The target is the bacterial large ribosomal subunit protein uL24.

Target sequence: MKIRKNDTVEVIAGKDRGKRGRVVQTIPRENRVVVEGINLVTRHQKARPTTSRATPQTQTGRVVKPAPLHVSKVMLVCPRCNQRTRIAISFTTDGKRVRTCKKCKEYIDSV

Starting minibinder: SYVERRFEEIKRQASSPKDLFNRSADLVPELNDEQLIELSYELMEEADELGLSIEEVKRYGPKWLRKVEEWIRRNQ

Co-folded model of the target and the binder:
Amino acid sequence: MKIRKNDTVEVIAGKDRGKRGRVVQTIPRENRVVVEGINLVTRHQKARPTTSRATPQTQTGRVVKPAPLHVSKVMLVCPRCNQRTRIAISFTTDGKRVRTCKKCKEYIDSV
Amino acid sequence: SYVERRFEEIKRQASSPKDLFNRSADLVPELNDEQLIELSYELMEEADELGLSIEEVKRYGPKWLRKVEEWIRRNQ
Repeated sequence: MKIRKNDTVEVIAGKDRGKRGRVVQTIPRENRVVVEGINLVTRHQKARPTTSRATPQTQTGRVVKPAPLHVSKVMLVCPRCNQRTRIAISFTTDGKRVRTCKKCKEYIDSV
Repeated sequence: SYVERRFEEIKRQASSPKDLFNRSADLVPELNDEQLIELSYELMEEADELGLSIEEVKRYGPKWLRKVEEWIRRNQ
């Protein structure tokens, strides 16, 4: 998976299309990411009757948190050109993998 | 790559931006995870080259979005 924690991404499909956020967590095995402020869901038990307000501390039934989002629904925003872009993998002369913006051709992970 | 070749065919055959999205959606069930990601990016780059607005993409993409969501549900 080419997207990493702390990348800025833009949503390209679904209800949040056009919004940008920072990746706060990645789930590489599923090709999913958690993006701050994006794909917000209320933790209000769809598996239980929605009338459950029996325990206020667990139910702040309006606990809003970002749910994981499949990476096909987001694209990286290059920190250099500030455009939604694809990532190319390049190898340095010593064999390290580096991420390159396909639009501006700069390294995304500048050091 | 396989997706790159198929998308080039789709671009040549599509008669409209809506047709482009619909033909791309038809490919989704055949793809693995990496191929779906690749196709999604190819399609959105082409939408950018065509100058499509966010609203135009939303109007042309309901079948696309539905196929992607179905794919994701099957592969969670």

Every structure and every effect on binding described here is predicted by computation rather than measured.

What happens if the starting design, our first template, takes the swap S40K? Ser40, on the binder's third helix, rests against the target's Ser72. The variant is expected to be a far weaker binder, and the template stays as it is. No reliable bound arrangement emerges, so we can only infer that a long, charged lysine finds too little room where the serine sits.

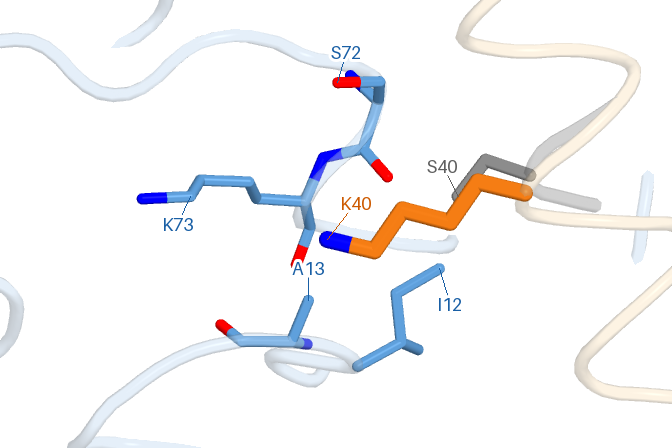
S40K laid onto the template's pose near target Ile12, Ala13, Ser72 and Lys73, with the old side chain gray, the new one orange and target residues blue. Only one of the repeated predictions is pictured each time, with dashes for its possible hydrogen bonds; the discussion ignores those that don't recur across predictions.

How does the pair D33S and E45Q fare? On the third helix, Asp33 hydrogen-bonds to the target's Asn31 and His70, while Glu45 forms a salt bridge with the target's Arg86. Predicted affinity is lower, and neither swap is kept. The binder's placement becomes uncertain. Serine has less reach than aspartate and glutamine lacks glutamate's charge, so either could be responsible.

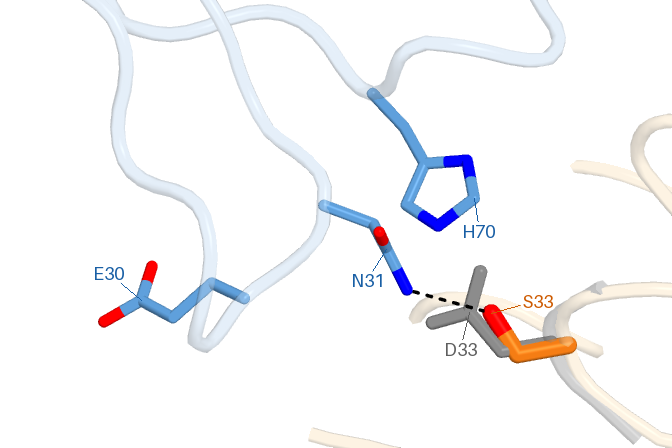
D33S beside target Glu30, Asn31 and His70.

Can a single methylene group matter? E42D shortens the binder's Glu42, another third-helix partner of the target's Arg86. This variant outperforms the template in silico and takes its place. Asp42 makes the same salt bridge, so the contacts alone do not explain the gain. Perhaps the shorter side chain gives up less freedom when it pairs with the arginine.

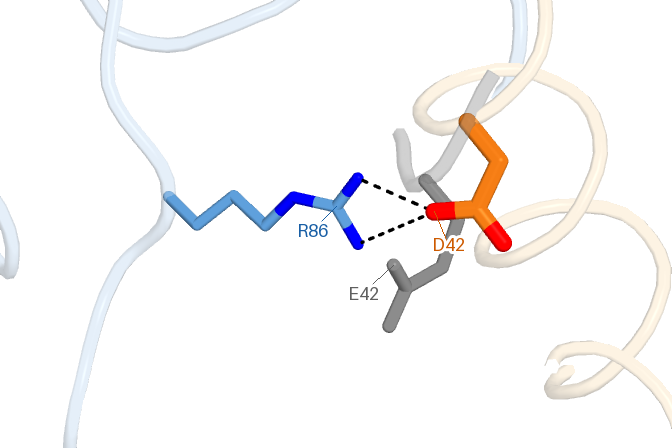
E42D next to target Arg86.

What about S40T, which adds just a methyl group where the binder's Ser40 meets the target's Ser72? It is predicted to destabilize the complex severely, and serine stays. No dependable pose is found. Threonine retains the hydroxyl yet suffers as lysine does, which suggests that the limit here is space.

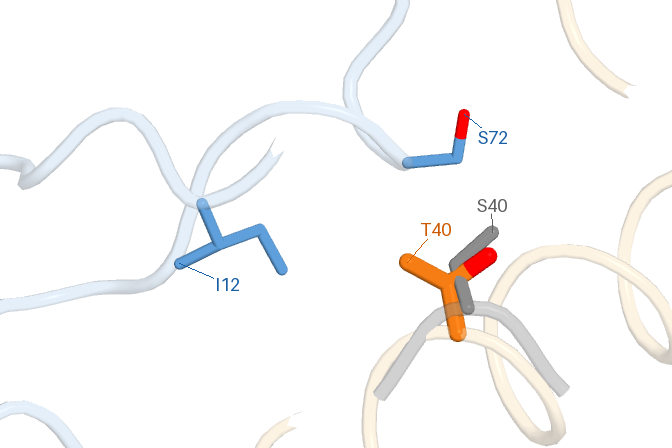
S40T with target Ile12 and Ser72.

Suppose L36Q and E45Q come together: what would you expect? The binder's Leu36, on the third helix, leans on target Ser72, and its Glu45 pairs with target Arg86. Predicted affinity is much lower, so the template is unchanged. With no trustworthy structure of the complex, we cannot separate the cost of making a hydrophobic contact polar from that of neutralizing an acid.

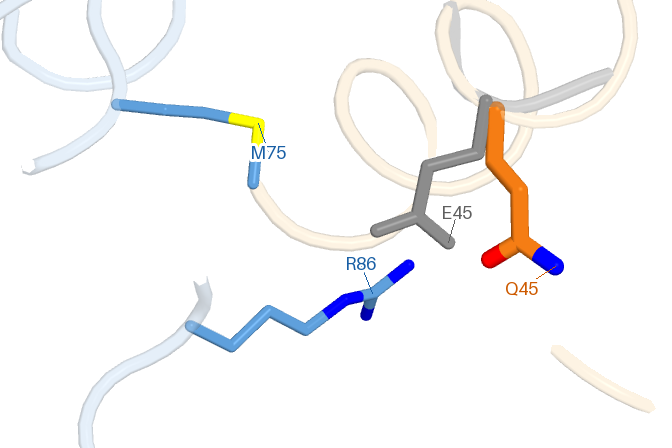
E45Q overlaid on the template's pose, near target Met75 and Arg86.

Does S40K behave differently alongside I54W? The binder's Ser40 touches target Ser72, while Ile54, on its fourth helix, only grazes target Arg17 and Gly18. The pair underperforms badly in silico and is dropped. Again the binder has no clear docking position. Lysine at 40 is enough to do that in the first step, so we learn little about the tryptophan beyond its failure to compensate.

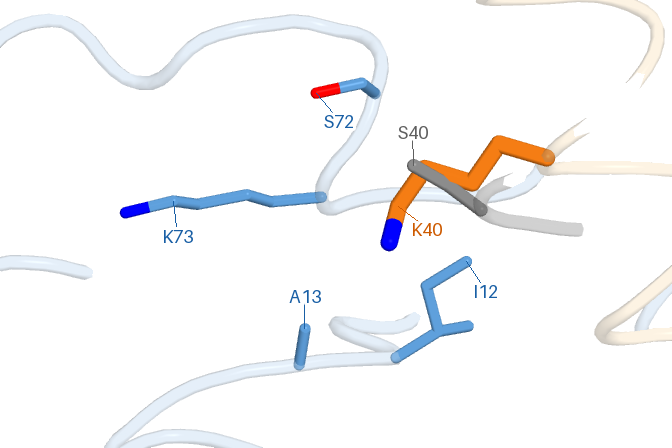
S40K among target Ile12, Ala13, Ser72 and Lys73.

What if one side chain grows while another shrinks, as in M44Y with I72A? Met44 on the third helix lies against the target's Ile12, and Ile72 on the fourth lies against the target's His70. This is expected to be a much weaker binder, and the template stands. Its pose is unresolved. A rigid ring may fit poorly where methionine can bend, or alanine may leave a gap; this step cannot tell us which.

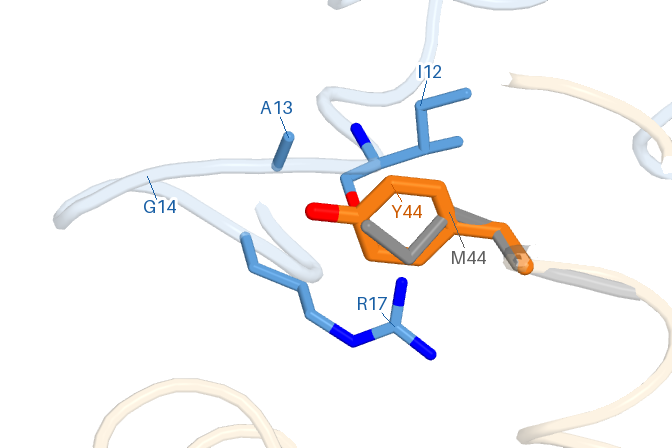
M44Y placed on the template's pose, by target Ile12, Ala13, Gly14 and Arg17.

How does the fourth helix take V57D together with E69W? The binder's Val57 touches target Arg17, and its Glu69 makes a salt bridge with target Lys73. The combination is predicted to destabilize the complex greatly and is set aside. There is no credible pose to inspect. Trading a charge pair for a bulky indole is a plausible cause, though the aspartate may contribute too.

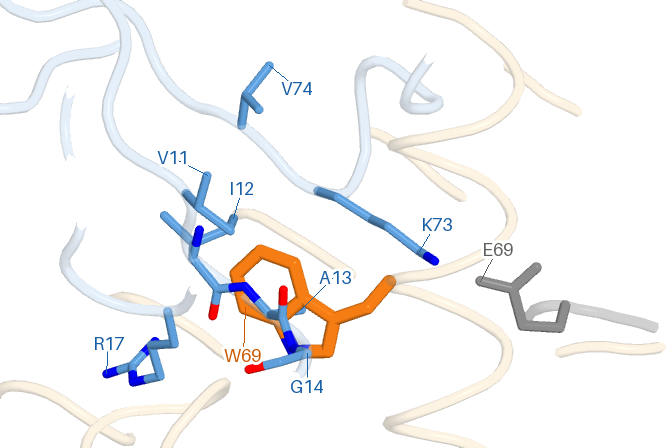
E69W superimposed on the template's pose, with target residues including Ile12, Ala13, Gly14 and Lys73.

And if those positions receive V57E and E69D instead? Once more we start from the binder's Val57 against target Arg17 and its Glu69 paired with target Lys73. Predicted affinity is higher, and both swaps join E42D in the template. Glu57 forms a salt bridge with target Arg84, while Asp69 holds on to Lys73. Elsewhere, the binder's Glu34, Met44 and Glu45 pick up target Asn31, Met75 and Lys102, respectively, and its Tyr41 loses packing against target Val74. An added acid facing a basic loop is a likely benefit, but neither swap is tested alone.

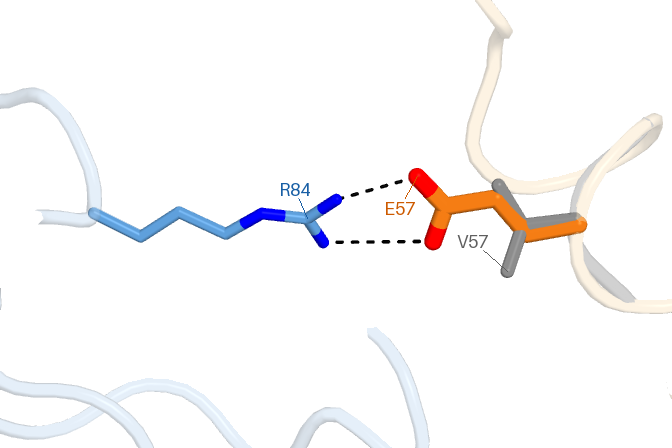
V57E near target Arg84, with the previous binder laid onto the new pose.

What does an aromatic ring do at position 37? I37Y replaces a third-helix isoleucine that nestles among the target's Asn31, His70, Val71 and Ser72. The variant underperforms by a wide margin in silico, and isoleucine remains. No convincing complex is modelled. A site so closely surrounded probably cannot accommodate tyrosine's longer, flatter shape.

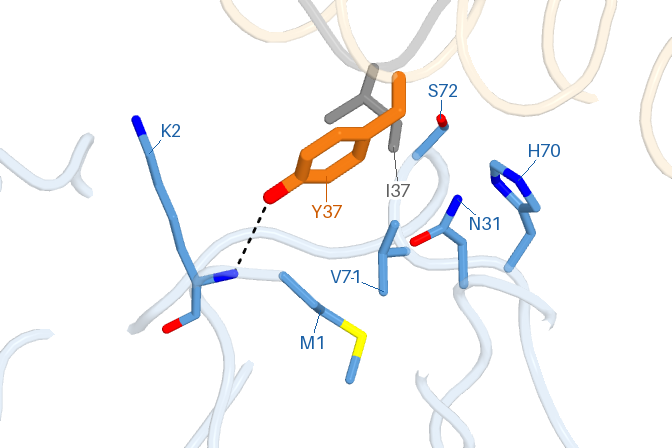
I37Y with target residues including Asn31, His70, Val71 and Ser72.

Can an amide stand in for an acid in D48Q? In the current template, Asp48 on the third helix forms salt bridges with the target's Arg84 and Lys103. Predicted affinity is far lower, so the swap is discarded. Gln48 still touches Arg84 and hydrogen-bonds to it, but the salt bridges are gone. The binder also loses the contacts of its Glu34 and Ile37 with target Asn31, and the packing of its Glu45 against target Lys102. These basic loops appear to want a full negative charge.

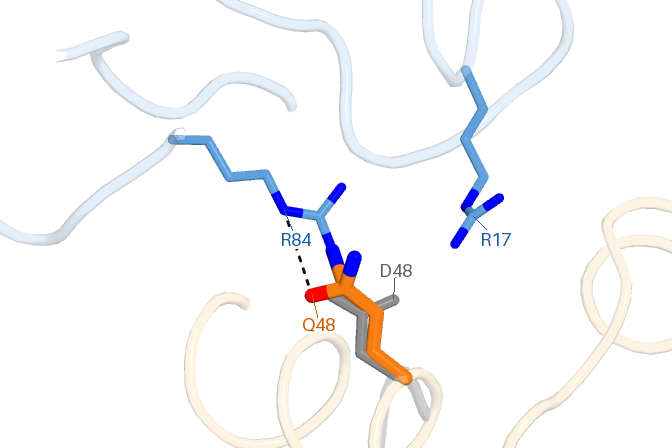
D48Q near target Arg17 and Arg84, with the template laid onto the variant's pose.

What follows from a pair of glutamines, M44Q and K58Q? The binder's Met44 now contacts target Ile12, Met75 and Arg84, and Lys58 on its fourth helix lies along target Arg17. Predicted affinity is essentially unchanged, and the template is retained. Gln44 keeps Ile12 and Arg84 but not Met75, while Gln58 has no lasting contact. The binder's Glu57 gains a salt bridge to target Arg17, as its Glu45 and Asp48 lose theirs to target Lys102 and Lys103. Gains and losses may simply cancel.

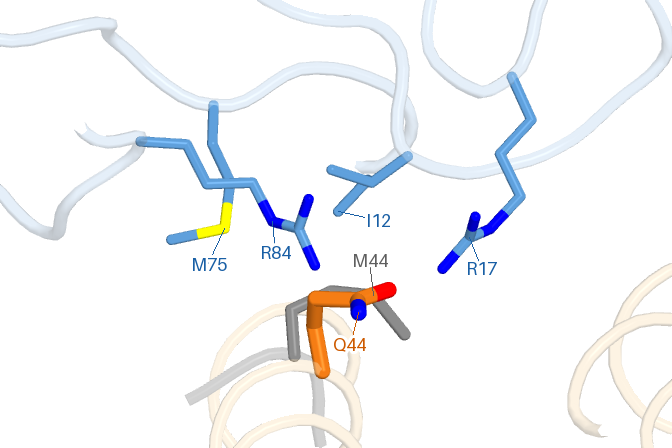
M44Q amid target Ile12, Arg17, Met75 and Arg84.

Does length at position 42 still matter in this template? D42E restores glutamate where the binder's Asp42 pairs with target Arg86. The result is expected to be a weaker binder, so aspartate stays. The salt bridge survives, leaving the contacts silent on the cause, but the preference for the shorter acid now holds in both directions.

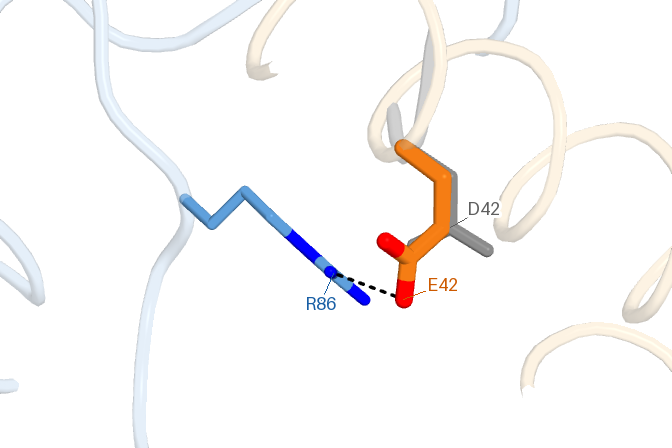
D42E beside target Arg86.

Is one hydrophobic side chain as good as another? L36F puts phenylalanine where the binder's Leu36 meets target Ser72. It is predicted to destabilize the complex sharply and is not carried forward. The binder cannot be placed with any assurance. Since both residues are nonpolar, size and shape probably matter here, as they seem to at the binder's neighboring positions 37 and 40.

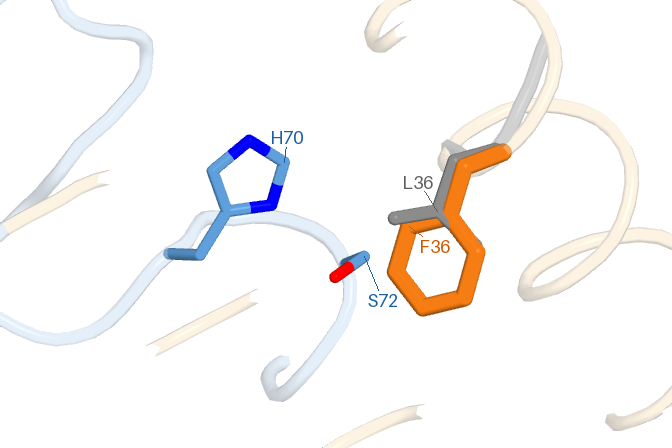
L36F set onto the template's pose, next to target His70 and Ser72.

What does D33S do by itself? Recall that the binder's Asp33 hydrogen-bonds to target Asn31 and His70, and also presses against that asparagine. The variant underperforms in silico, and Asp33 is kept. Ser33 bonds to Asn31 but no longer to His70. Added packing, of the binder's Tyr41 on target Val74 and its Glu57 on target Arg17, apparently cannot make up for the shorter reach.

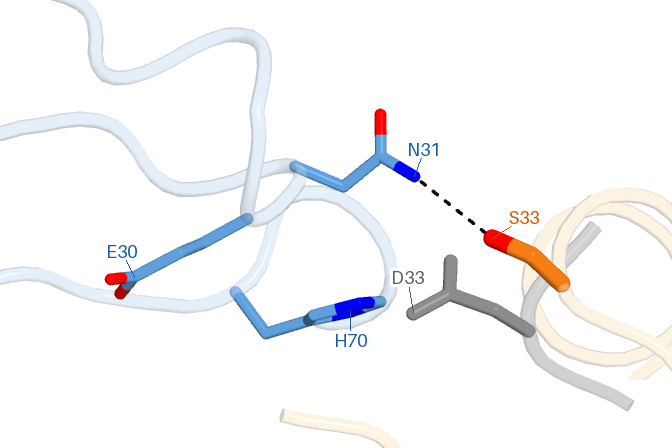
D33S with target Glu30, Asn31 and His70.

Where would you place L36A combined with E57Q? The binder's Leu36 sits against target Ser72, and its Glu57 has the salt bridge to target Arg84. Predicted affinity is far lower, leaving the template as it is. No well-defined pose results. Alanine offers less packing and glutamine no charge, so both may cost something. Every variant that alters Leu36 has fared poorly, although only L36F isolates that position.

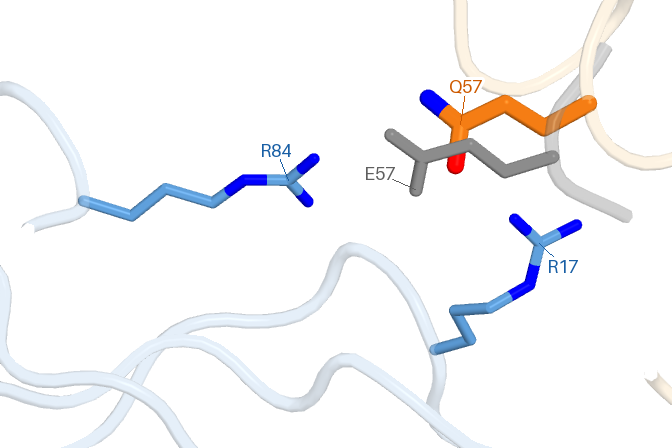
E57Q near target Arg17 and Arg84.

What happens when an acid is added near the target's Lys73? V68D replaces a fourth-helix valine that only brushes that lysine and target Ser72. The variant is expected to be a far weaker binder, and valine stays. Asp68 does form salt bridges with target Arg32 and Lys73, plus a hydrogen bond to the backbone of target His70. However, the binder's Ile72 comes away from His70 and Lys73, and its Glu34 loses target Asn31. The new polar contacts may not repay the disturbed packing and the cost of stripping water from a carboxylate.

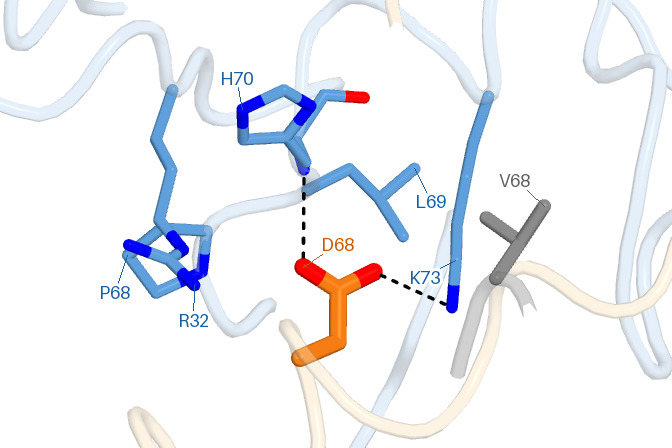
V68D with target residues including Arg32, His70 and Lys73, the template laid onto the variant's pose.

And an acid one helical turn away, with L65D? The binder's Leu65 rests on the target's loop at Ala13 and Gly14. This swap is predicted to stabilize the complex greatly, and it enters the template. Asp65 preserves that packing, hydrogen-bonds to the backbone of Gly14 and forms a salt bridge with target Arg17. The binder's Glu57 now pairs with Arg17 as well. The loop seems to offer a short carboxylate both a backbone donor and a positive neighbor, without sacrificing existing contacts.

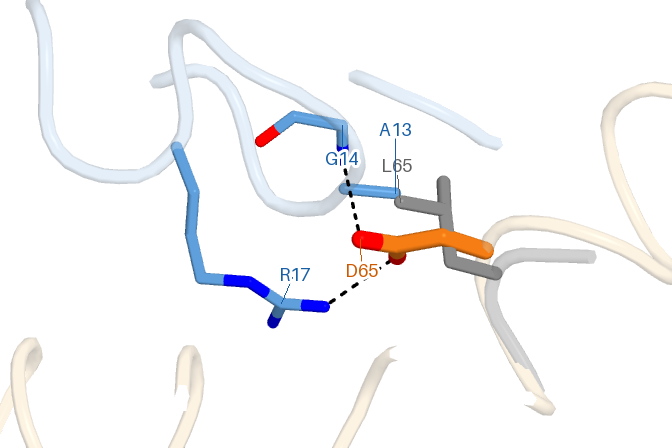
L65D against target Ala13, Gly14 and Arg17.

The best design overall carries E42D, V57E, L65D and E69D, and its predicted affinity is far higher than that of the start.

Final sequence: SYVERRFEEIKRQASSPKDLFNRSADLVPELNDEQLIELSYDLMEEADELGLSIEEEKRYGPKWDRKVDEWIRRNQ

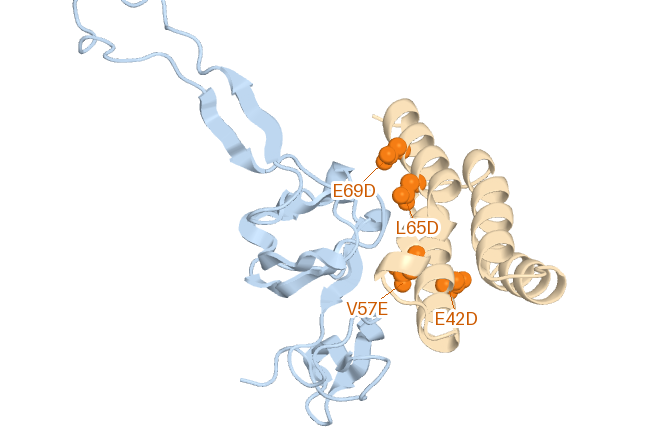
The whole final complex, with the target pale blue, the binder pale orange and side chains that differ from the start as orange spheres.

So what does this target want from a binder? The predictions favor a closely fitted center around the target's His70 to Ser72. There the binder does best with leucine at 36, isoleucine at 37 and a small serine at 40, with Asp33 hydrogen-bonding alongside. The binder's Tyr41, never varied, lies against target Ile12, Met75 and Arg86 and bonds to the backbone of target Val71 and Val74. The binder's Met44, Val68 and Ile72 complete the packing, and position 44 tolerates glutamine, at least in company with K58Q.

Around that center, the predictions favor acids facing the target's basic residues: Asp42 toward Arg86, Glu45 toward Arg86 and Lys102, Asp48 toward Arg84 and Lys103, Glu57 toward Arg17 and Arg84, Asp65 toward Arg17 and the Gly14 backbone, and Asp69 toward Lys73. Single swaps support the aspartates at 42, 48 and 65 most directly.

They disfavor extra bulk at binder positions 36, 37 and 40, losing the aspartate at 33 or 48, and lengthening the one at 42. They also disfavor aspartate at 68 despite its salt bridges, which suggests that negative charge helps where it leaves the surrounding packing intact.